The binder covered a patch on a phage protein where two strands and their connecting loop lay beside a helical surface, mixing exposed hydrophobic side chains with acidic and basic ones. Every structure and outcome here reflects a computed picture of the interface, and none was measured at the bench.

Target sequence: MSTTAFLDKLDYRQLQFCRDECERRIRAIQEEEKKVAWAVTDRGLIFGWFRTEDYLKAVELLARKAAERWELADKENPETKYELNLYIEGNRLPLSEYNALFADGEWG

Starting minibinder, 91 residues: GLTYREKERLRKALEDMVKNQNDAEYMVRVAEYAGTLREKEQEDFVELTFEALKKMSKKAAKKVVKVMLESKNATIRKLGKRLAEKLAAAQ

Predicted starting complex, target first:
């Protein structure tokens, strides 16, 4: 049965209930629990994901990568130092995606 | 495979590498990114990277492969071997 066919069968009071129920469900989706995962990024490419509580580990990786890139650029082409753009990006993920990201211990 | 946005980010990094063929830093960045890829993402990486290598001088493309083959990361070495095979087949 299609949604339209279902709604066509409802009286006024039943339609009011459906409206209120839909509003409640929409609010729950909008309030879905999220967590921040930290991505260590080098000019758009992500090199590591870290759990919310592991921000300082992300900072340590960032610092190590920045130093490695700076040294290599200085050795190979010093002008490249000024093209470096390493940073940590916070990604607010639904809890299910957050948990999947760290499944099997591949990151963190 | 890689999402649309992941592909676009990789394409930009590869374009930068093609523009800076005398700078190993750009090659190392792409190689290290390869080490972060899960198996399902690796084919897209190989395809996009091979297209970039074809735009590079023969010497520079071989250097990219060399950087990957010398990596301590087994995934990077595997993908470097795949790229070497594709380059050899294209000759």
């Amino acid at each position: 049965m299609s949604t339209t066919a279902f709604l066509d069968k409802l009286d006024y009071r039943q339609l009011q209930f459906c409206r209120d129920e839909c509003e409640r469900r929409i609010r729950a989706i909008q309030e879905e629990e999220k967590k921040v995962a930290w991505a260590v990024t080098d000019r758009g490419l992500i090199f590591g994901w870290f759990r919310t509580e592991d921000y300082l580990k992300a900072v340590e990786l960032l610092a190590r990568k920045a130093a490695e890139r700076w040294e290599l650029a200085d050795k190979e082409n010093p002008e490249t130092k000024y093209e470096l753009n390493l940073y940590i990006e916070g990604n607010r993920l639904p809890l299910s995606e957050y948990n999947a990201l760290f499944a099997d211990g591949e990151w963190g | 495979g890689l999402t649309y946005r992941e592909k676009e980010r990789l394409r930009k990094a590869l374009e930068d590498m093609v523009k800076n063929q005398n700078d190993a830093e750009y090659m190392v960045r792409v190689a290290e990114y390869a080490g972060t890829l899960r198996e399902k993402e690796q084919e897209d990486f190989v395809e996009l990277t091979f297209e970039a290598l074809k735009k590079m001088s023969k010497k520079a493309a071989k250097k990219v492969v060399k950087v990957m083959l010398e990596s301590k990361n087994a995934t990077i070495r595997k993908l470097g071997k795949r790229l070497a095979e594709k380059l050899a087949a294209a000759q």

At the start, binder helix 2 made most of the contacts, reaching from target L45 and F47 across R43 and R69 to L72 and T80. Each mutant was compared with the parent sequence, meaning the best design up to that point.

## Mutant 1: R29D/Y33I

R29D/Y33I was predicted to bind much more weakly. In the parent's helix 2, R29 lay against target D42, R43, F47 and R69, while Y33 covered target L45 and F47. The mutant could not be placed reliably, and the effects of the two replacements could not be separated.

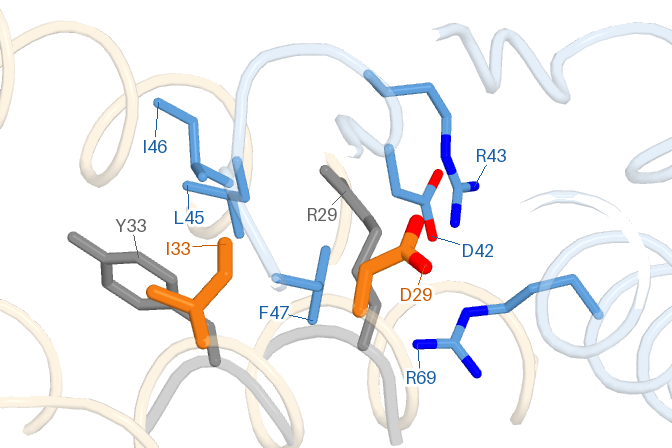
R29D/Y33I overlaid on the parent's pose near target D42, R43, L45 and F47, with old side chains gray, new ones orange and target residues blue. The close-ups each come from a single predicted structure, whose polar contacts are dashed; only those that persist from model to model count as bonds in the text.

## Mutant 2: Y26D

Y26D was computed to be strongly unfavorable. The tyrosine, on helix 2, had rested against target T80, and aspartate left no dependable binding mode. A short, charged side chain probably could not substitute for the ring's broad surface.

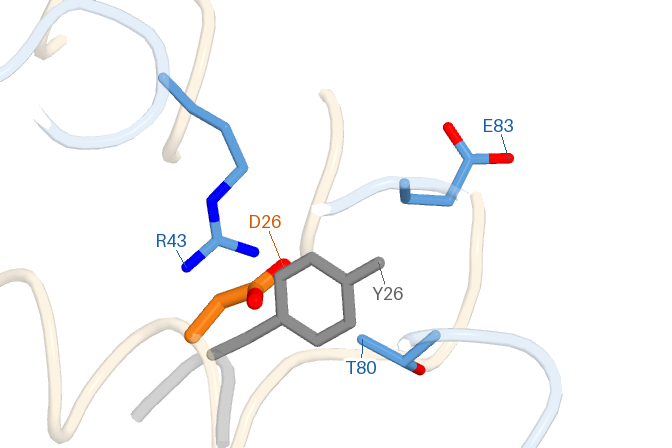
Y26D superimposed on the parent's pose, with target R43, T80 and E83.

## Mutant 3: E25S/R29I

E25S/R29I was predicted to bind more tightly and became the parent sequence. On helix 2, S25 gave up glutamate's salt bridges to target R43 and R69 for a hydrogen bond to R43, while I29 settled against target R43, L45 and R69.

Two like-charge pairings disappeared: binder E25 near target D42, and binder R29 near target R43. That relief may have outweighed the lost bridges. Binder Y26 also shifted from target T80 to R43.

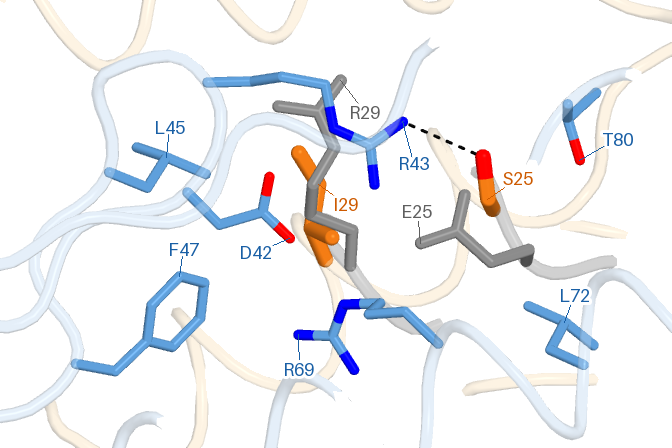
E25S/R29I among target D42, R43, L45 and R69.

## Mutant 4: V18K/I29A

Weaker binding was predicted for V18K/I29A. Position 18, on helix 1, had no consistent target contact with either side chain. A29 touched only target D42, losing isoleucine's contacts with target R43, L45 and R69. Lost packing seemed the likelier cause, although K18 could have affected the binder's own fold.

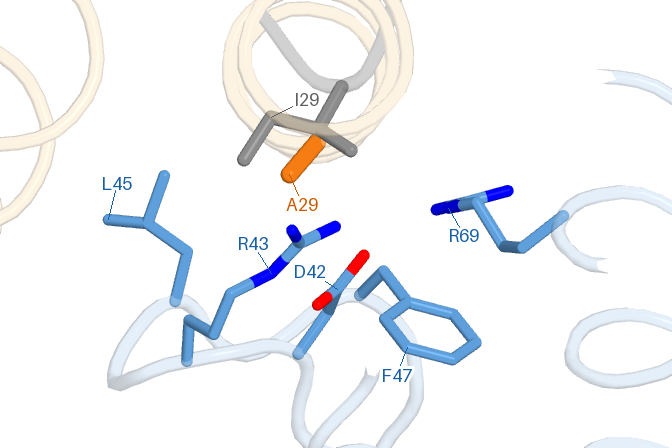
I29A beside target D42, R43, L45 and R69.

## Mutant 5: A24I

A24I was computed to be favorable and was carried forward. Alanine, at the start of helix 2, had only grazed target E76, whereas isoleucine lay against both L72 and E76. The larger hydrophobic group presumably filled spare room along the target helix.

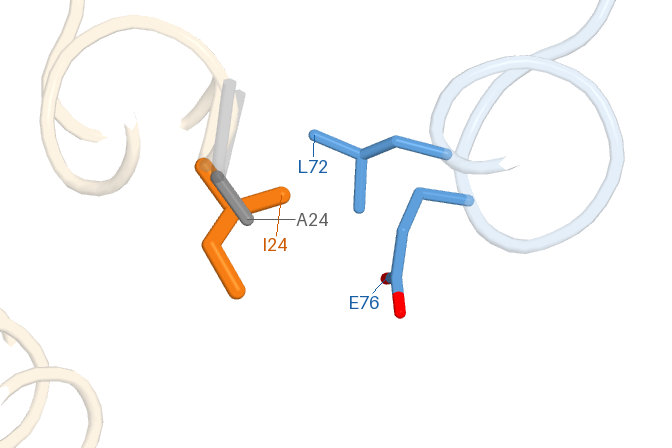
A24I with target L72 and E76.

## Mutant 6: I29R

Restoring arginine with I29R was predicted to weaken binding sharply. R29 hydrogen-bonded to the backbone of target D42 and R43, but lost isoleucine's contact with target R69 and put a positive charge beside R43 again. This single replacement supported isoleucine's value in its own right, and suggested that extra hydrogen bonds need not repay the cost of crowding like charges.

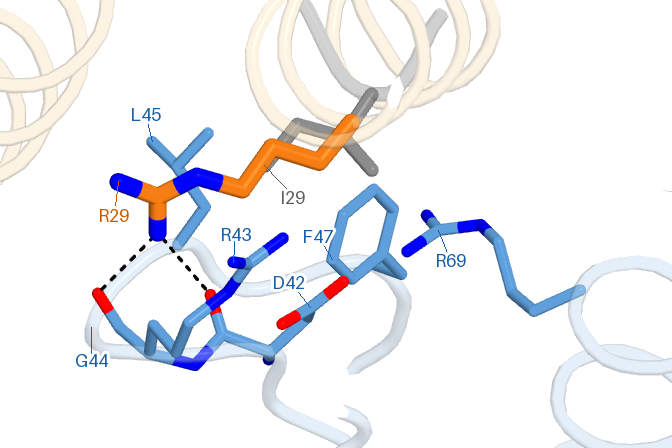
I29R near target D42, R43, L45 and R69.

## Mutant 7: Y26D

On the updated parent sequence, Y26D was again computed to be highly unfavorable. Aspartate turned the ring's packing against target R43 into a salt bridge. However, binder S25 lost its hydrogen bond to that arginine, and binder I29 and E32 lost contact with target L45 and F47, respectively. Charge pairing apparently could not make up for the tyrosine.

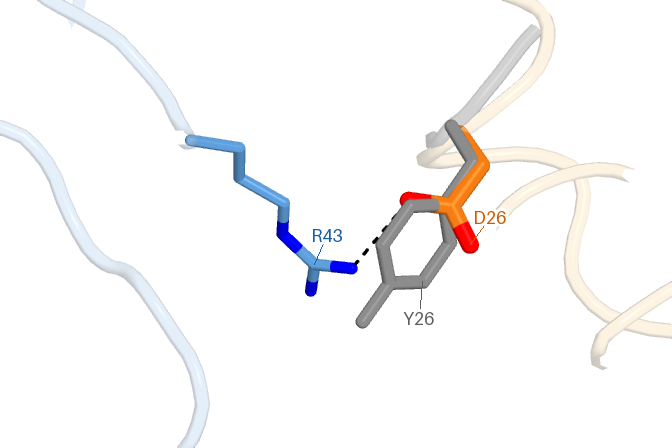
Y26D next to target R43.

## Mutant 8: E41K

E41K left predicted binding essentially unchanged and was not kept. On helix 3, E41 had no lasting target contact, and lysine merely brushed target E106. Binder R38 lost its salt bridge to E106, a loss that the added positive charge nearby may have offset.

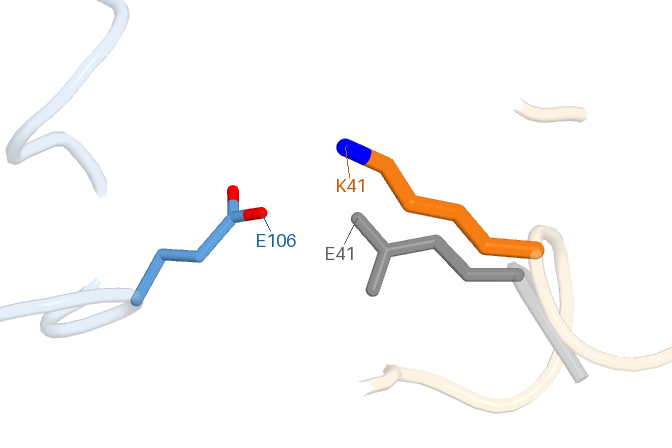
E41K and target E106.

## Mutant 9: I29A/E32D

The I29A/E32D mutant was predicted to bind far more weakly. A29 again touched only target D42, while D32, on helix 2, retained glutamate's salt bridges to target K65 and R69. Binder R9 also lost its hold on target G44 and E89. Reduced packing at position 29 fitted both alanine mutants, but neither isolated that replacement.

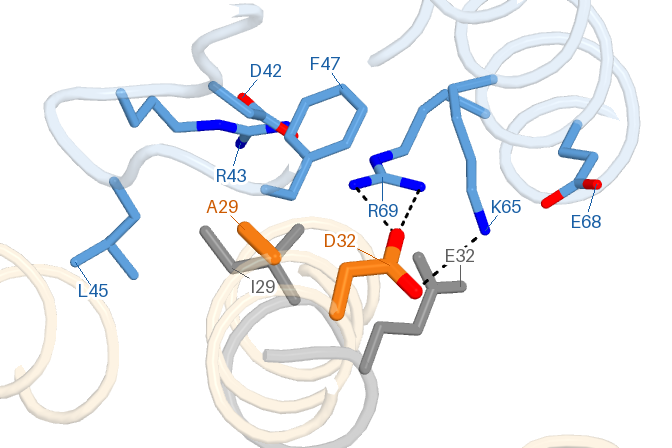
I29A/E32D with target D42, F47, K65 and R69.

## Mutant 10: D23K

Tighter binding was predicted for D23K, which joined the parent sequence. In the loop before helix 2, aspartate had sat near the like-charged target E83. Lysine formed a salt bridge with it and lay along target E79 and T80, plausibly turning repulsion into attraction.

Although a few helix 2 contacts dropped out, binder D16 gained a salt bridge to target R43, and binder N22 and I24 gained backbone hydrogen bonds to target N77.

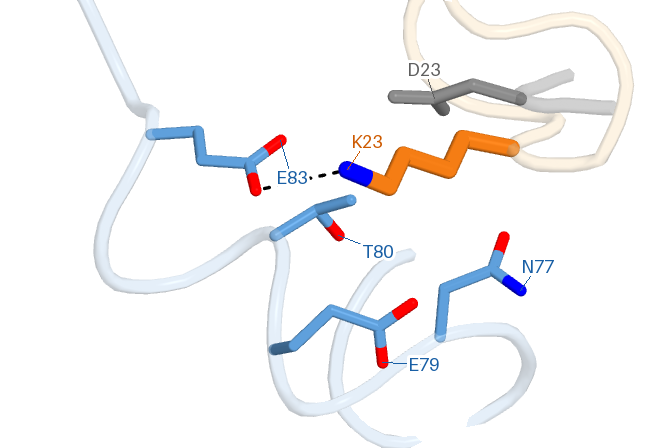
D23K among target N77, E79, T80 and E83.

## Mutant 11: R38A

R38A was computed to be very unfavorable. This loop arginine had both leaned on target E106 and formed a salt bridge with it, whereas alanine made no stable contact. Binder S25 also lost a hydrogen bond to target T80. Since E41K had broken the same bridge without a clear penalty, packing or local positive charge probably mattered beyond the bridge itself.

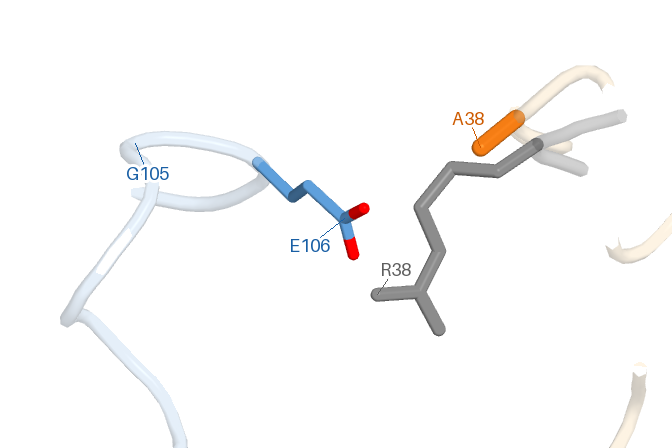
R38A beside target G105 and E106.

## Mutant 12: K23Y

With K23Y, the binder was predicted to bind much more weakly, and no trustworthy pose emerged. Tyrosine lacked the charge that had paired lysine with target E83, and its rigid ring may have fitted poorly beside target E79 and T80.

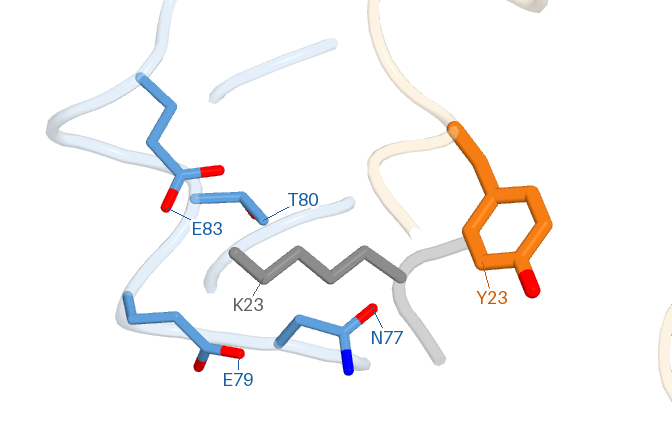
K23Y overlaid on the parent's pose near target E79, T80 and E83.

## Mutant 13: A13M

A13M was computed to be markedly unfavorable. On helix 1, methionine kept alanine's contact with target L45 and added one with target R43, while binder S25 lost its hydrogen bond to target T80. Crowding was possible, but the contacts did not explain so large a penalty.

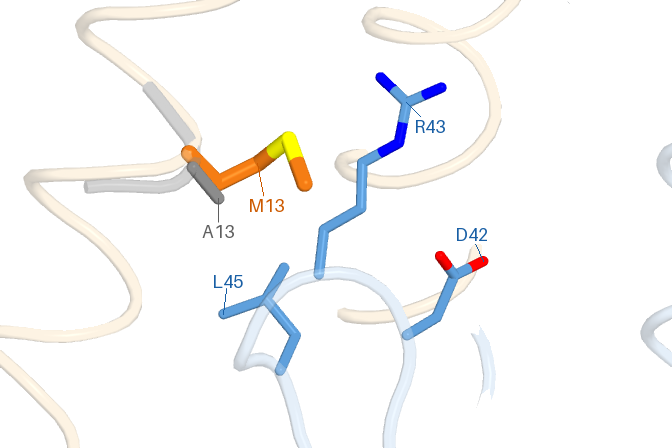
A13M with target D42, R43 and L45.

## Mutant 14: R9V/I24A

Predicted binding was far weaker for R9V/I24A. On helix 1, R9 had hydrogen-bonded to the target's G44 backbone, touched I46 and formed a salt bridge with E89. Valine offered only packing against target G44 and L45. A24 retained isoleucine's contact partners, but alanine had fared worse there before, so both replacements may have contributed.

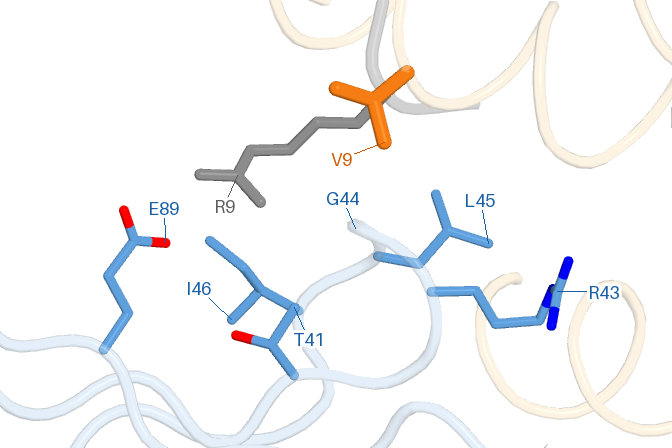
R9V near target G44, L45, I46 and E89.

## Mutant 15: Y33M

Y33M was computed to be strongly unfavorable, leaving the binder's placement uncertain. Tyrosine had covered target L45 and F47. Methionine is also hydrophobic, so the result suggested that this patch preferred the shape of a flat ring, consistent with R29D/Y33I.

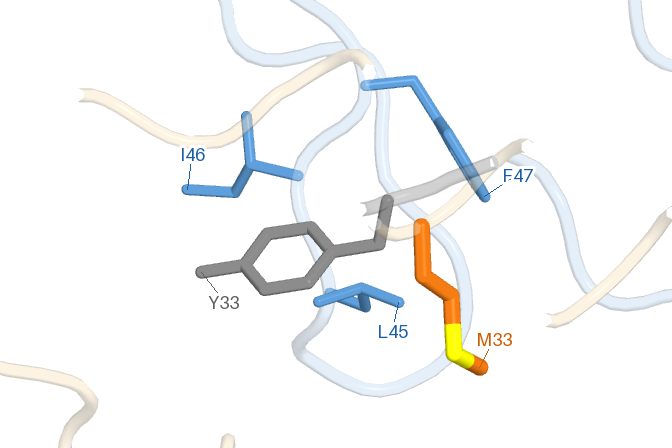
Y33M superimposed on the parent's pose, with target L45, I46 and F47.

## Mutant 16: D16H/R38L

D16H/R38L was predicted to bind far more weakly. H16, on helix 1, lost aspartate's salt bridge to target R43. L38 still touched target E106 but could not pair with its charge. Losing both bridges was a plausible cause, though the share of each remained unknown.

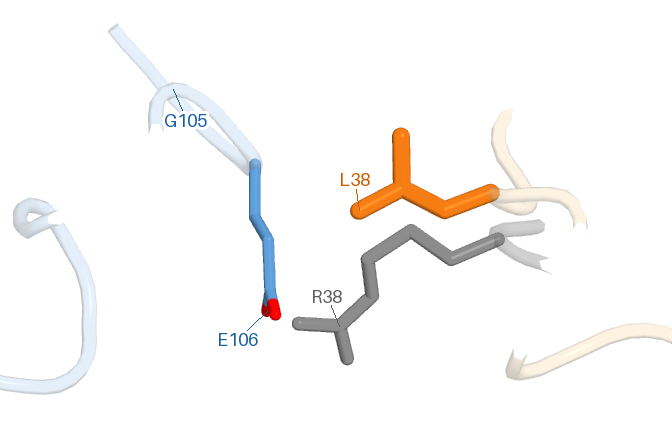
R38L beside target G105 and E106.

## What this target wants from a binder

The best design was mutant 10, carrying D23K/A24I/E25S/R29I. It had a confidently modelled interface and was predicted to bind much more tightly than the start.

Final sequence: GLTYREKERLRKALEDMVKNQNKISYMVIVAEYAGTLREKEQEDFVELTFEALKKMSKKAAKKVVKVMLESKNATIRKLGKRLAEKLAAAQ

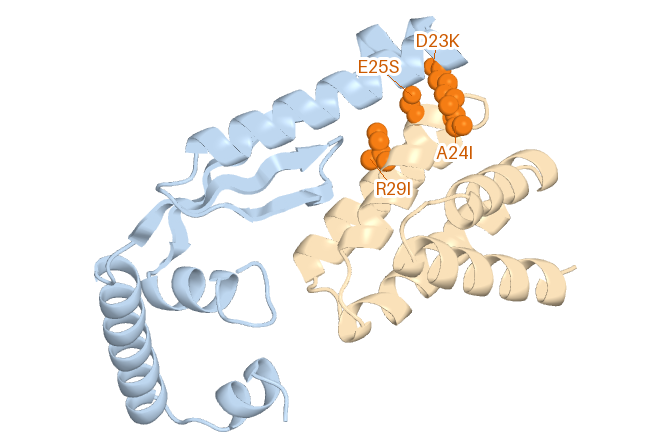
The final complex, with the target pale blue, the binder pale orange and side chains that differ from the start as orange spheres.

The predictions favored a largely hydrophobic face on binder helix 2: I24 and V28 against target L72, I29 between target R43, F47 and R69, and tyrosines at 26 and 33 over target R43 and the L45 and F47 patch. Serine suited position 25, although it was never introduced alone.

Around that face, they favored complementary charges, with binder R9, K23 and R38 facing target E89, E83 and E106, binder D16 facing target R43, and binder E32 facing target K65 and R69. Among these, single replacements directly supported only K23 and R38.

The predictions argued against charge or a very small side chain at binder position 29, removing either tyrosine ring, enlarging A13 to methionine, and giving up the positive charge at 23 or 38.